# Designing a minibinder for a DUF5753 domain-containing protein

The target is a DUF5753 domain-containing protein from Actinophytocola.

Target sequence: MEPQMIWDVPVVDGLNRQRSLVVTVSDGRVAVLPPPGEGFYLPSQSIWQLHEAIRAAALVAAGMDRAAAQPTRIAR

Starting binder: MSEEFEKKFLKEDGEIVIRDREDLRAFLGGPGGDPDEPIELSLEEAAELLDHLPEIYERAQAIKAALEAAQ

Predicted complex (target, then binder):
């Protein structure tokens, strides 16, 4: 039972190489890490993959935020 | 505004072009940091992006379809 925390969205860099736009979760927020280099482009189908990655990451981040709000069970 | 977004990011073949970190920040709607830092979105910022990405996807698909029909 391992929740997914990293999503790779396929992109193409300025040298026409297949790279990944990495979506992850950090501290209750959604984090996006571009591929190495200065620029890249998303093929049209990758736009939907980005949507799904952001949605999934946001759901995980929201669950982490809700879990963090429960630590009062320890101190109280 | 959809038209300004299309002119800045969505190219004639239906692809999104991100030239640098500033473009990525503007595209995602989150605050930019130093190079090498991830761009972090609050849940509110992510929700706003999720409202816009389906429309962008549909427009990109429409552009590709129009180009293929013109062939």
């Amino acid at each position: 039972m391992e929740p997914q925390m990293i999503w790779d969205v396929p992109v193409v860099d300025g040298l026409n190489r297949q790279r990944s736009l990495v979506v992850t979760v950090s501290d209750g927020r959604v984090a996006v890490l571009p591929p190495p280099g200065e620029g890249f482009y998303l093929p049209s189908q990758s736009i939907w993959q980005l949507h799904e990655a952001i949605r999934a990451a946001a759901l995980v981040a929201a669950g982490m935020d809700r879990a963090a709000a429960q630590p009062t069970r320890i101190a109280r | 505004m959809s038209e300004e977004f299309e002119k800045k990011f969505l190219k004639e073949d239906g692809e999104i072009v991100i030239r640098d970190r500033e473009d990525l920040r503007a595209f995602l709607g989150g605050p930019g940091g130093d190079p090498d830092e991830p761009i972090e979105l609050s849940l509110e910022e992510a929700a706003e992006l999720l409202d816009h990405l389906p429309e962008i996807y549909e427009r990109a698909q429409a552009i590709k379809a129009a180009l293929e029909a013109a062939q």

All structures and binding outcomes here are computed predictions, not measurements.

## The central helices and the strand pairings

Round 1 makes the binder substitutions R19K, L28W and L53M, and ranks far worse than the starting design, which remains the baseline. Binder L28 rests against target V32, whereas tryptophan reaches to target L50 and I54. Binder F27 and I56 lose their packing, and E40 loses its salt bridge to target R29. Since binder M53 keeps the leucine's partners and K19 stays peripheral, the bulky tryptophan is the likeliest cause.

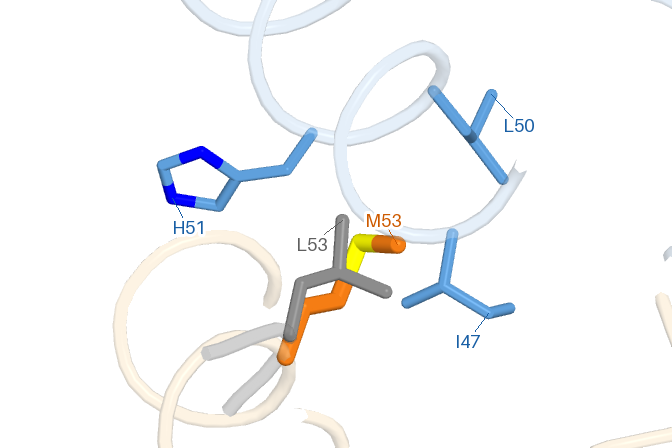
Binder L53M beside target I47, L50 and H51, with the old side chain gray, the new one orange and target residues blue. Each close-up shows one of several predicted models, with close polar atoms joined by dashes; only those that persist from model to model count as bonds in the text.

Round 2 combines E15R, I16V and A60S, is predicted to be beneficial, and becomes the baseline. Binder R15 still lies against target Y41, and V16, on the first strand, preserves the backbone hydrogen bond to target L42 and the packing with L42 and I47. On the binder's third helix, S60 adds a hydrogen bond to target S44 and K64 settles against the same residue. Binder F27 leaves target L50. The new polar contact may help, but no substitution is isolated.

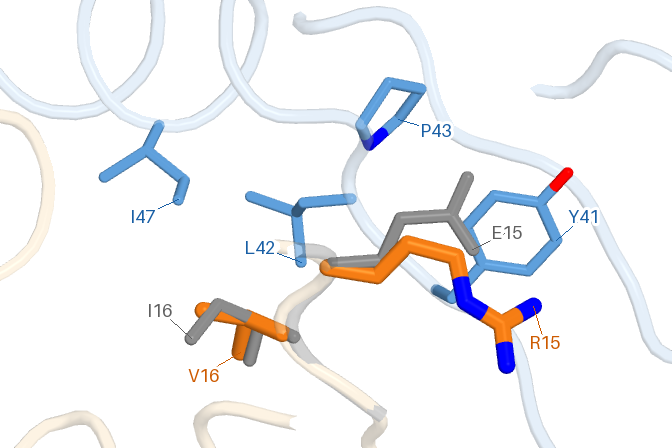
Binder I16V and E15R near target Y41, L42, P43 and I47.

In round 3, V16L with V17E is predicted to be neutral, so the baseline stands. Leucine reproduces the valine's contacts, binder E17 hydrogen-bonds to target Y41, and binder F27 regains target L50. These extra contacts bring no evident benefit.

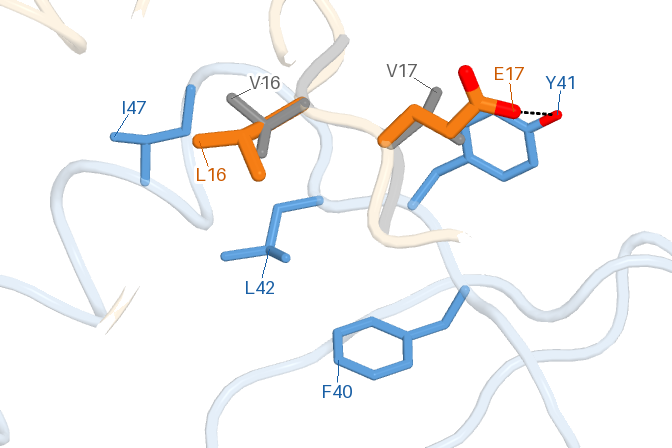
Binder V16L and V17E alongside target F40, Y41, L42 and I47.

Round 4, I18Y with I39K, is predicted to be severely damaging and is discarded. In the baseline, binder I18 pairs backbones with target F40 and packs against it, while binder I39, on the second strand, pairs with target V32. The variant cannot be placed reliably, so its contacts are unknown. A larger ring or a new charge might disturb the packing that supports these strands.

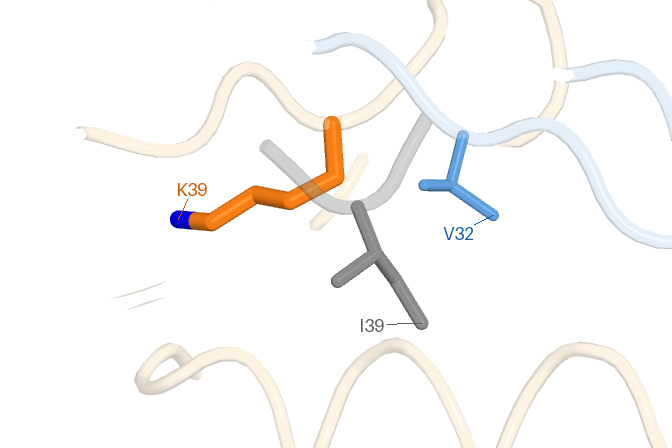
Binder I39K with target V32.

## The ends of the third helix and the neighboring strands

Round 5 introduces V17K and K64E, a pair that is expected to enhance affinity and is carried forward. Binder K17 lies against target Y41, which valine only grazed. Binder E64 hydrogen-bonds to both the backbone and side chain of target S44, plausibly because a carboxylate suits the exposed amides at the start of a helix. Binder S60 and Q61 give up their hydrogen bonds to that serine, and binder R15 picks up target P43. Either substitution could be responsible.

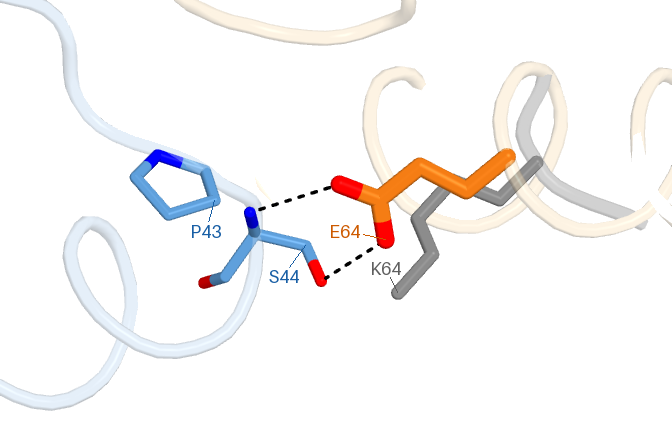
Binder K64E next to target P43 and S44.

With E40L and S60N, round 6 ranks worse and is dropped. Binder L40 still touches target A31 but loses the glutamate's salt bridge and hydrogen bond to target R29. Binder N60 stays against target S44. The cost could lie in leucine's fit on the strand or in crowding by the larger asparagine, and the salt bridge cannot be singled out.

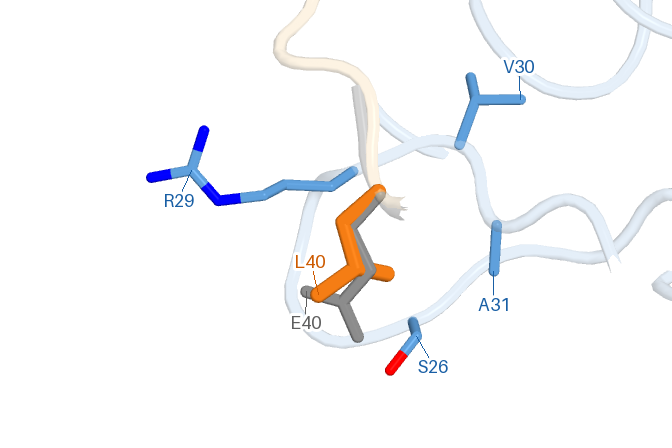
Binder E40L opposite target S26, R29, V30 and A31.

Round 7 brings K17R, I18R and A46K, which are expected to reduce affinity greatly and are not kept. No dependable model of the complex emerges. Binder I18 normally packs against target F40, and binder A46 sits just within reach of target V30, I54 and A58. Long, charged side chains probably suit neither of these nonpolar sites.

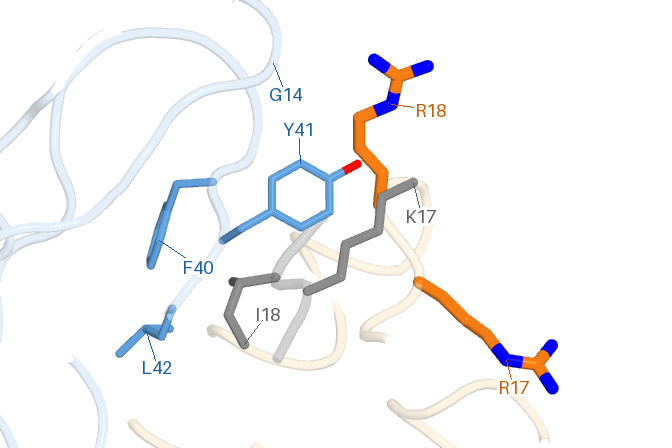
Binder I18R and K17R, laid onto the earlier design's pose, near target G14, F40, Y41 and L42.

L43V and A46G, in round 8, are predicted to be deleterious and are set aside. Binder L43 covers A58, A61 and A62 on the target helix, but the shorter valine makes no lasting contact. Binder G46 only brushes target I54. Lost reach over the alanine patch is a reasonable explanation, and glycine may also loosen the binder's helix.

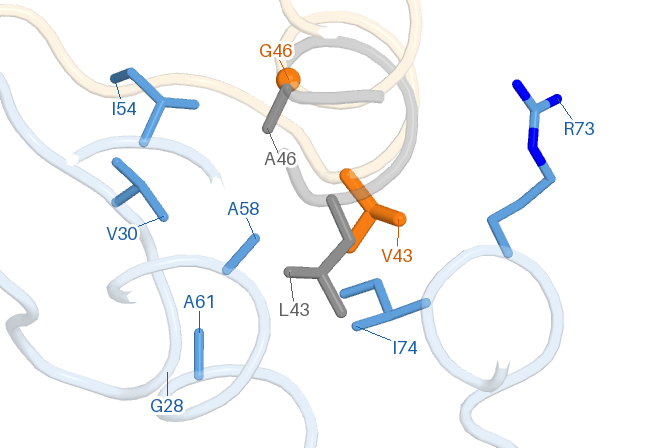
Binder L43V and A46G with target residues including V30, I54, A58 and A61.

## The outer surface and the helical face

Round 9 pairs K8R with E58R and ranks better, giving a new baseline. Neither binder position, on the first and third helices respectively, holds a persistent contact with the target before or after. The contacts do not explain this gain.

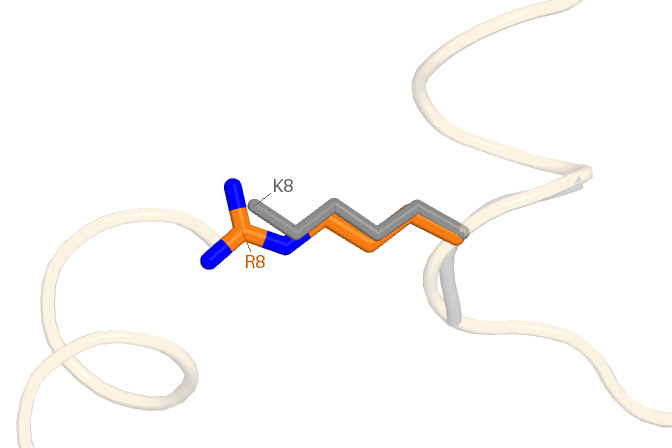
Binder K8R, with no target residue close enough to draw.

For round 10, V16S, E40F and L50F are predicted to be strongly deleterious and are rejected. Binder S16 loses the backbone bond to target L42 and the packing against L42 and I47. Binder F40 touches target R29 and A31 without a salt bridge, and binder F50 keeps target I54 and R55 but loses H51. All could contribute, though a small polar residue seems particularly ill suited to the hydrophobic site at binder position 16.

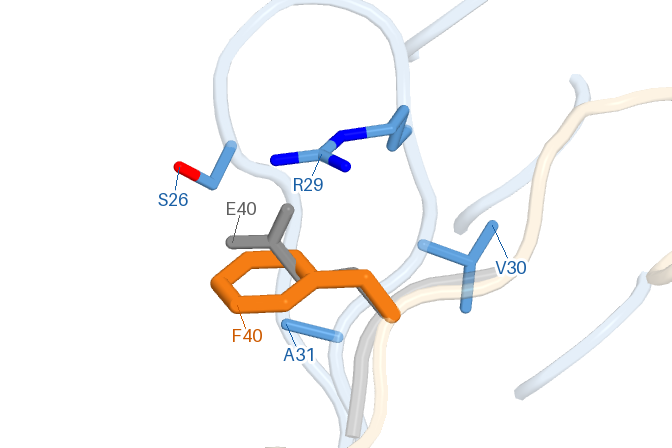
Binder E40F facing target S26, R29, V30 and A31.

Round 11 tries P38I and L53M, which are predicted to be tolerated but are not adopted. In the binder loop, I38 meets target L33 as proline did. Binder M53 retains target L50 and H51 and also reaches I47. A flexible hydrophobic residue apparently fits here, which strengthens the suspicion against L28W in round 1.

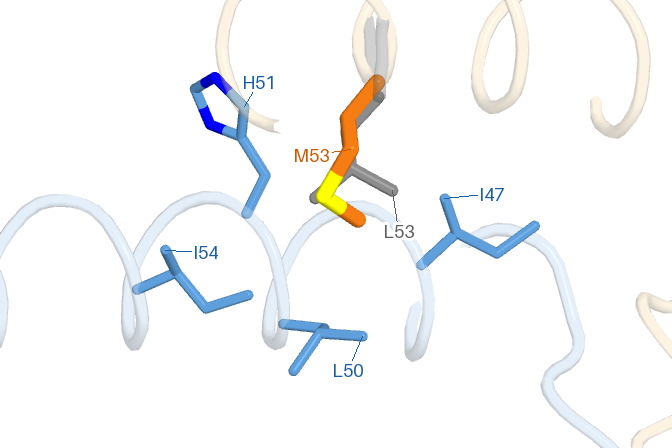
Binder L53M among target I47, L50, H51 and I54.

The round 12 variant, with L24I, F27E and L50K, ranks far worse and goes no further. Binder I24 still meets target P34, but binder E27 loses the phenylalanine's faint contact with target L50. Binder K50 holds only target R55, abandoning H51 and I54, and binder L28 comes off target V32. Charges on this hydrophobic face probably carry the cost, especially with lysine placed beside an arginine.

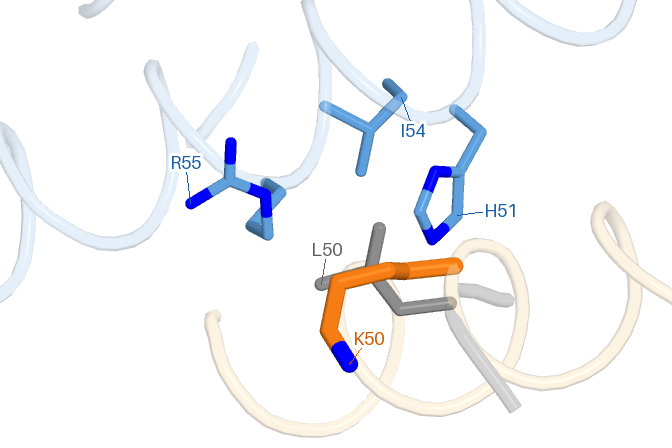
Binder L50K by target H51, I54 and R55.

## The strand edges, helix rim and loops

Round 13 makes E6P, R15E and I18L, is expected to reduce affinity, and leaves the baseline unchanged. Binder E15 keeps target Y41, L42 and P43, and binder L18 still pairs with target F40. Elsewhere, binder L24 gains target F40 while binder P54 loses target W48. These shifts give no clear cause. Proline in the first helix, the reversed charge and the altered branching are all candidates.

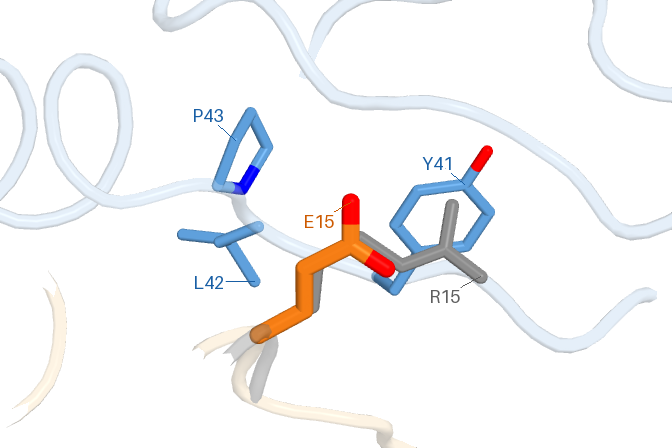
Binder R15E against target Y41, L42 and P43.

In round 14, V16L and I56F are predicted to be damaging and are left behind. Binder L16 again preserves the valine's contacts, but binder F56 only skims target I47, where isoleucine packed against it. Because V16L was tolerated in round 3, a poorly fitting aromatic ring is the more likely problem.

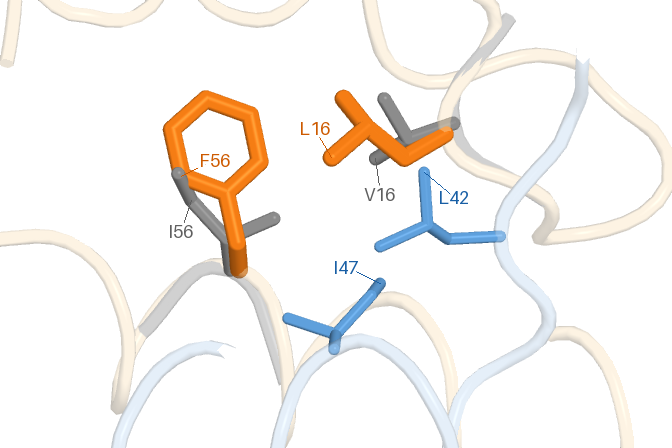
Binder V16L and I56F around target L42 and I47.

Round 15, I39L plus Q61T, ranks level with the baseline, which is retained. Binder L39 maintains the backbone bond to target V32, consistent with a main-chain interaction that accepts a similar aliphatic side chain. Binder T61 remains marginal to target S44, and binder S60 loses a hydrogen bond to that serine's backbone without apparent net cost.

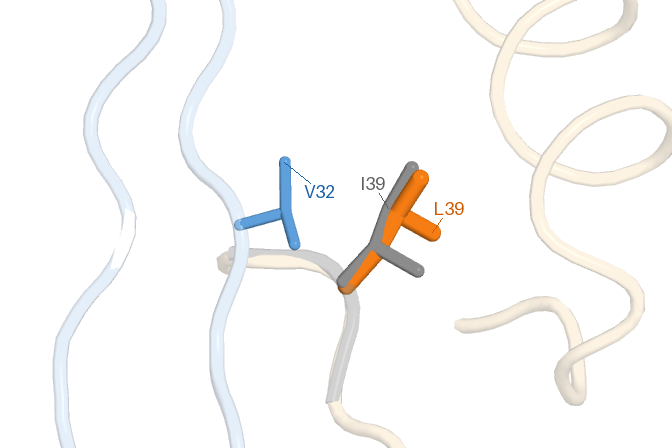
Binder I39L beside target V32.

K17M, E40V and P54T make up round 16, which is predicted to be neutral and is not carried forward. Binder M17 lies on target Y41 as lysine did, and binder T54 trades packing with target W48 and H51 for a hydrogen bond to H51. Binder I56 slips off target I47, and binder S60 again loses its bond to the target S44 backbone. Binder V40 touches target R29 without a salt bridge, suggesting that the bridge is dispensable unless the other substitutions compensate.

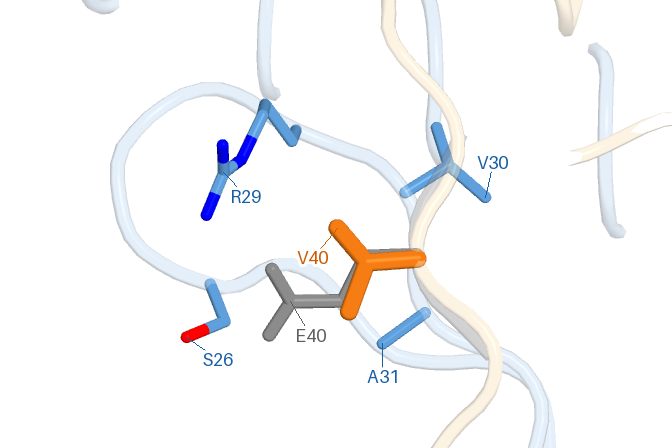
Binder E40V across from target S26, R29, V30 and A31.

Round 17 introduces K11Q, E22N and G30V, a set that is predicted to be advantageous and becomes the baseline. Binder Q11 makes a new, glancing contact with target Y41, while binder positions 22 and 30 have no stable target contact in either form. So small a change at the interface leaves the improvement largely unexplained.

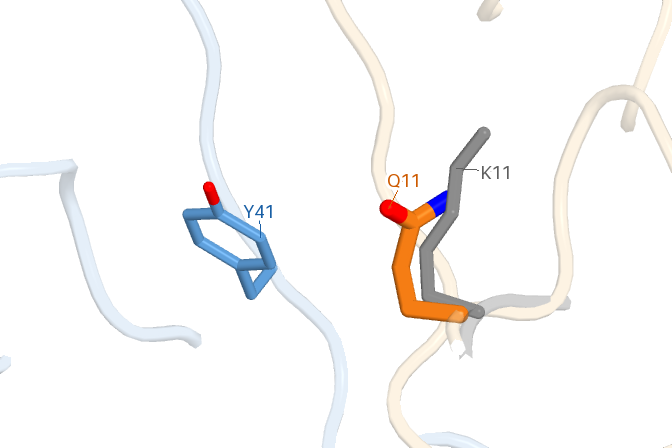
Binder K11Q near target Y41.

Round 18 combines R15E, K17E and E45R, ranks worse, and is discarded. Binder E15 keeps the arginine's partners, E17 adds a hydrogen bond to target Y41, and binder R45 stays off the interface. Binder L41 even gains packing against target V30. With no contact lost, charge may matter: both variants that restore glutamate at binder position 15 rank worse, although neither isolates it.

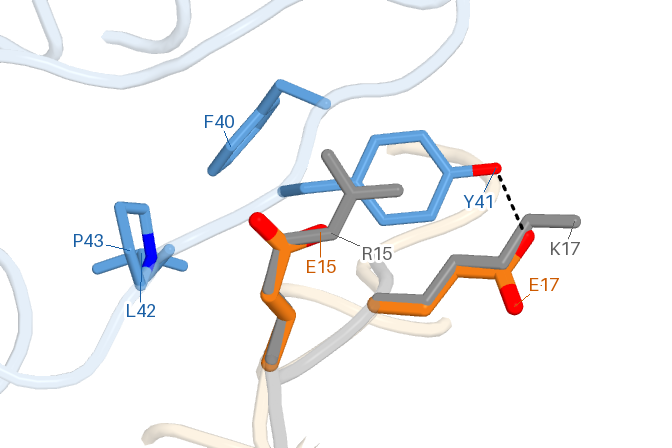
Binder R15E and K17E along target F40, Y41, L42 and P43.

## The whole interface

The best design comes from round 17 and ranks far better than the start. It carries K8R, K11Q, E15R, I16V, V17K, E22N, G30V, E58R, A60S and K64E.

Final binder: MSEEFEKRFLQEDGRVKIRDRNDLRAFLGVPGGDPDEPIELSLEEAAELLDHLPEIYRRSQAIEAALEAAQ

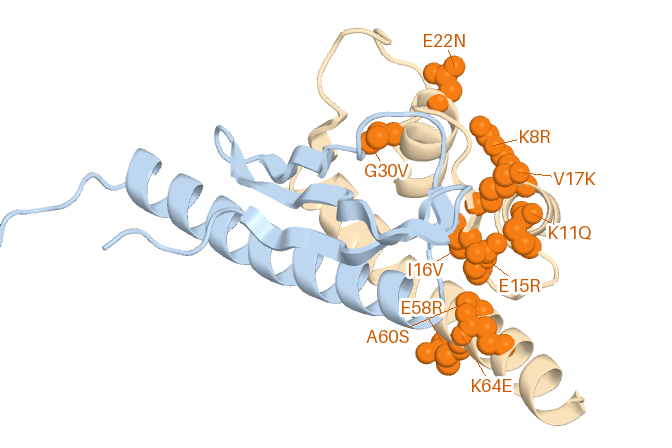
The final complex, with the target pale blue, the binder pale orange and side chains that differ from the start as orange spheres.

The predictions favor a binder that pairs with the target's strand edges: binder V16 and I18 with target L42 and F40, and binder I39 and L41 with target V32 and V30. Aliphatic side chains suit these positions, with valine, isoleucine or leucine at 16, isoleucine at 18, and isoleucine or leucine at 39.

Along the target helix, they favor a closely fitted hydrophobic face. Binder L43 covers the alanine patch, binder L49, L50 and L53 cover the stretch from target L50 to R55, and binder I56 and Y57 meet target I47. Binder L24 and L28 add packing on target P34 and V32. At the rim, the best design places S60 and E64 in hydrogen bonds with target S44, and the long, basic R15 and K17 over target Y41, although each arrived with other substitutions. The salt bridge from binder E40 to target R29 appears more negotiable.

The predictions disfavor variants with charges at binder positions 18, 27, 39, 46 or 50, aromatic rings at 18, 28, 50 or 56, serine at 16, or smaller residues at 43 and 46. These warnings all come from combined substitutions, but together they argue for keeping the strands paired and the core nonpolar and snug, with polar side chains at its edges.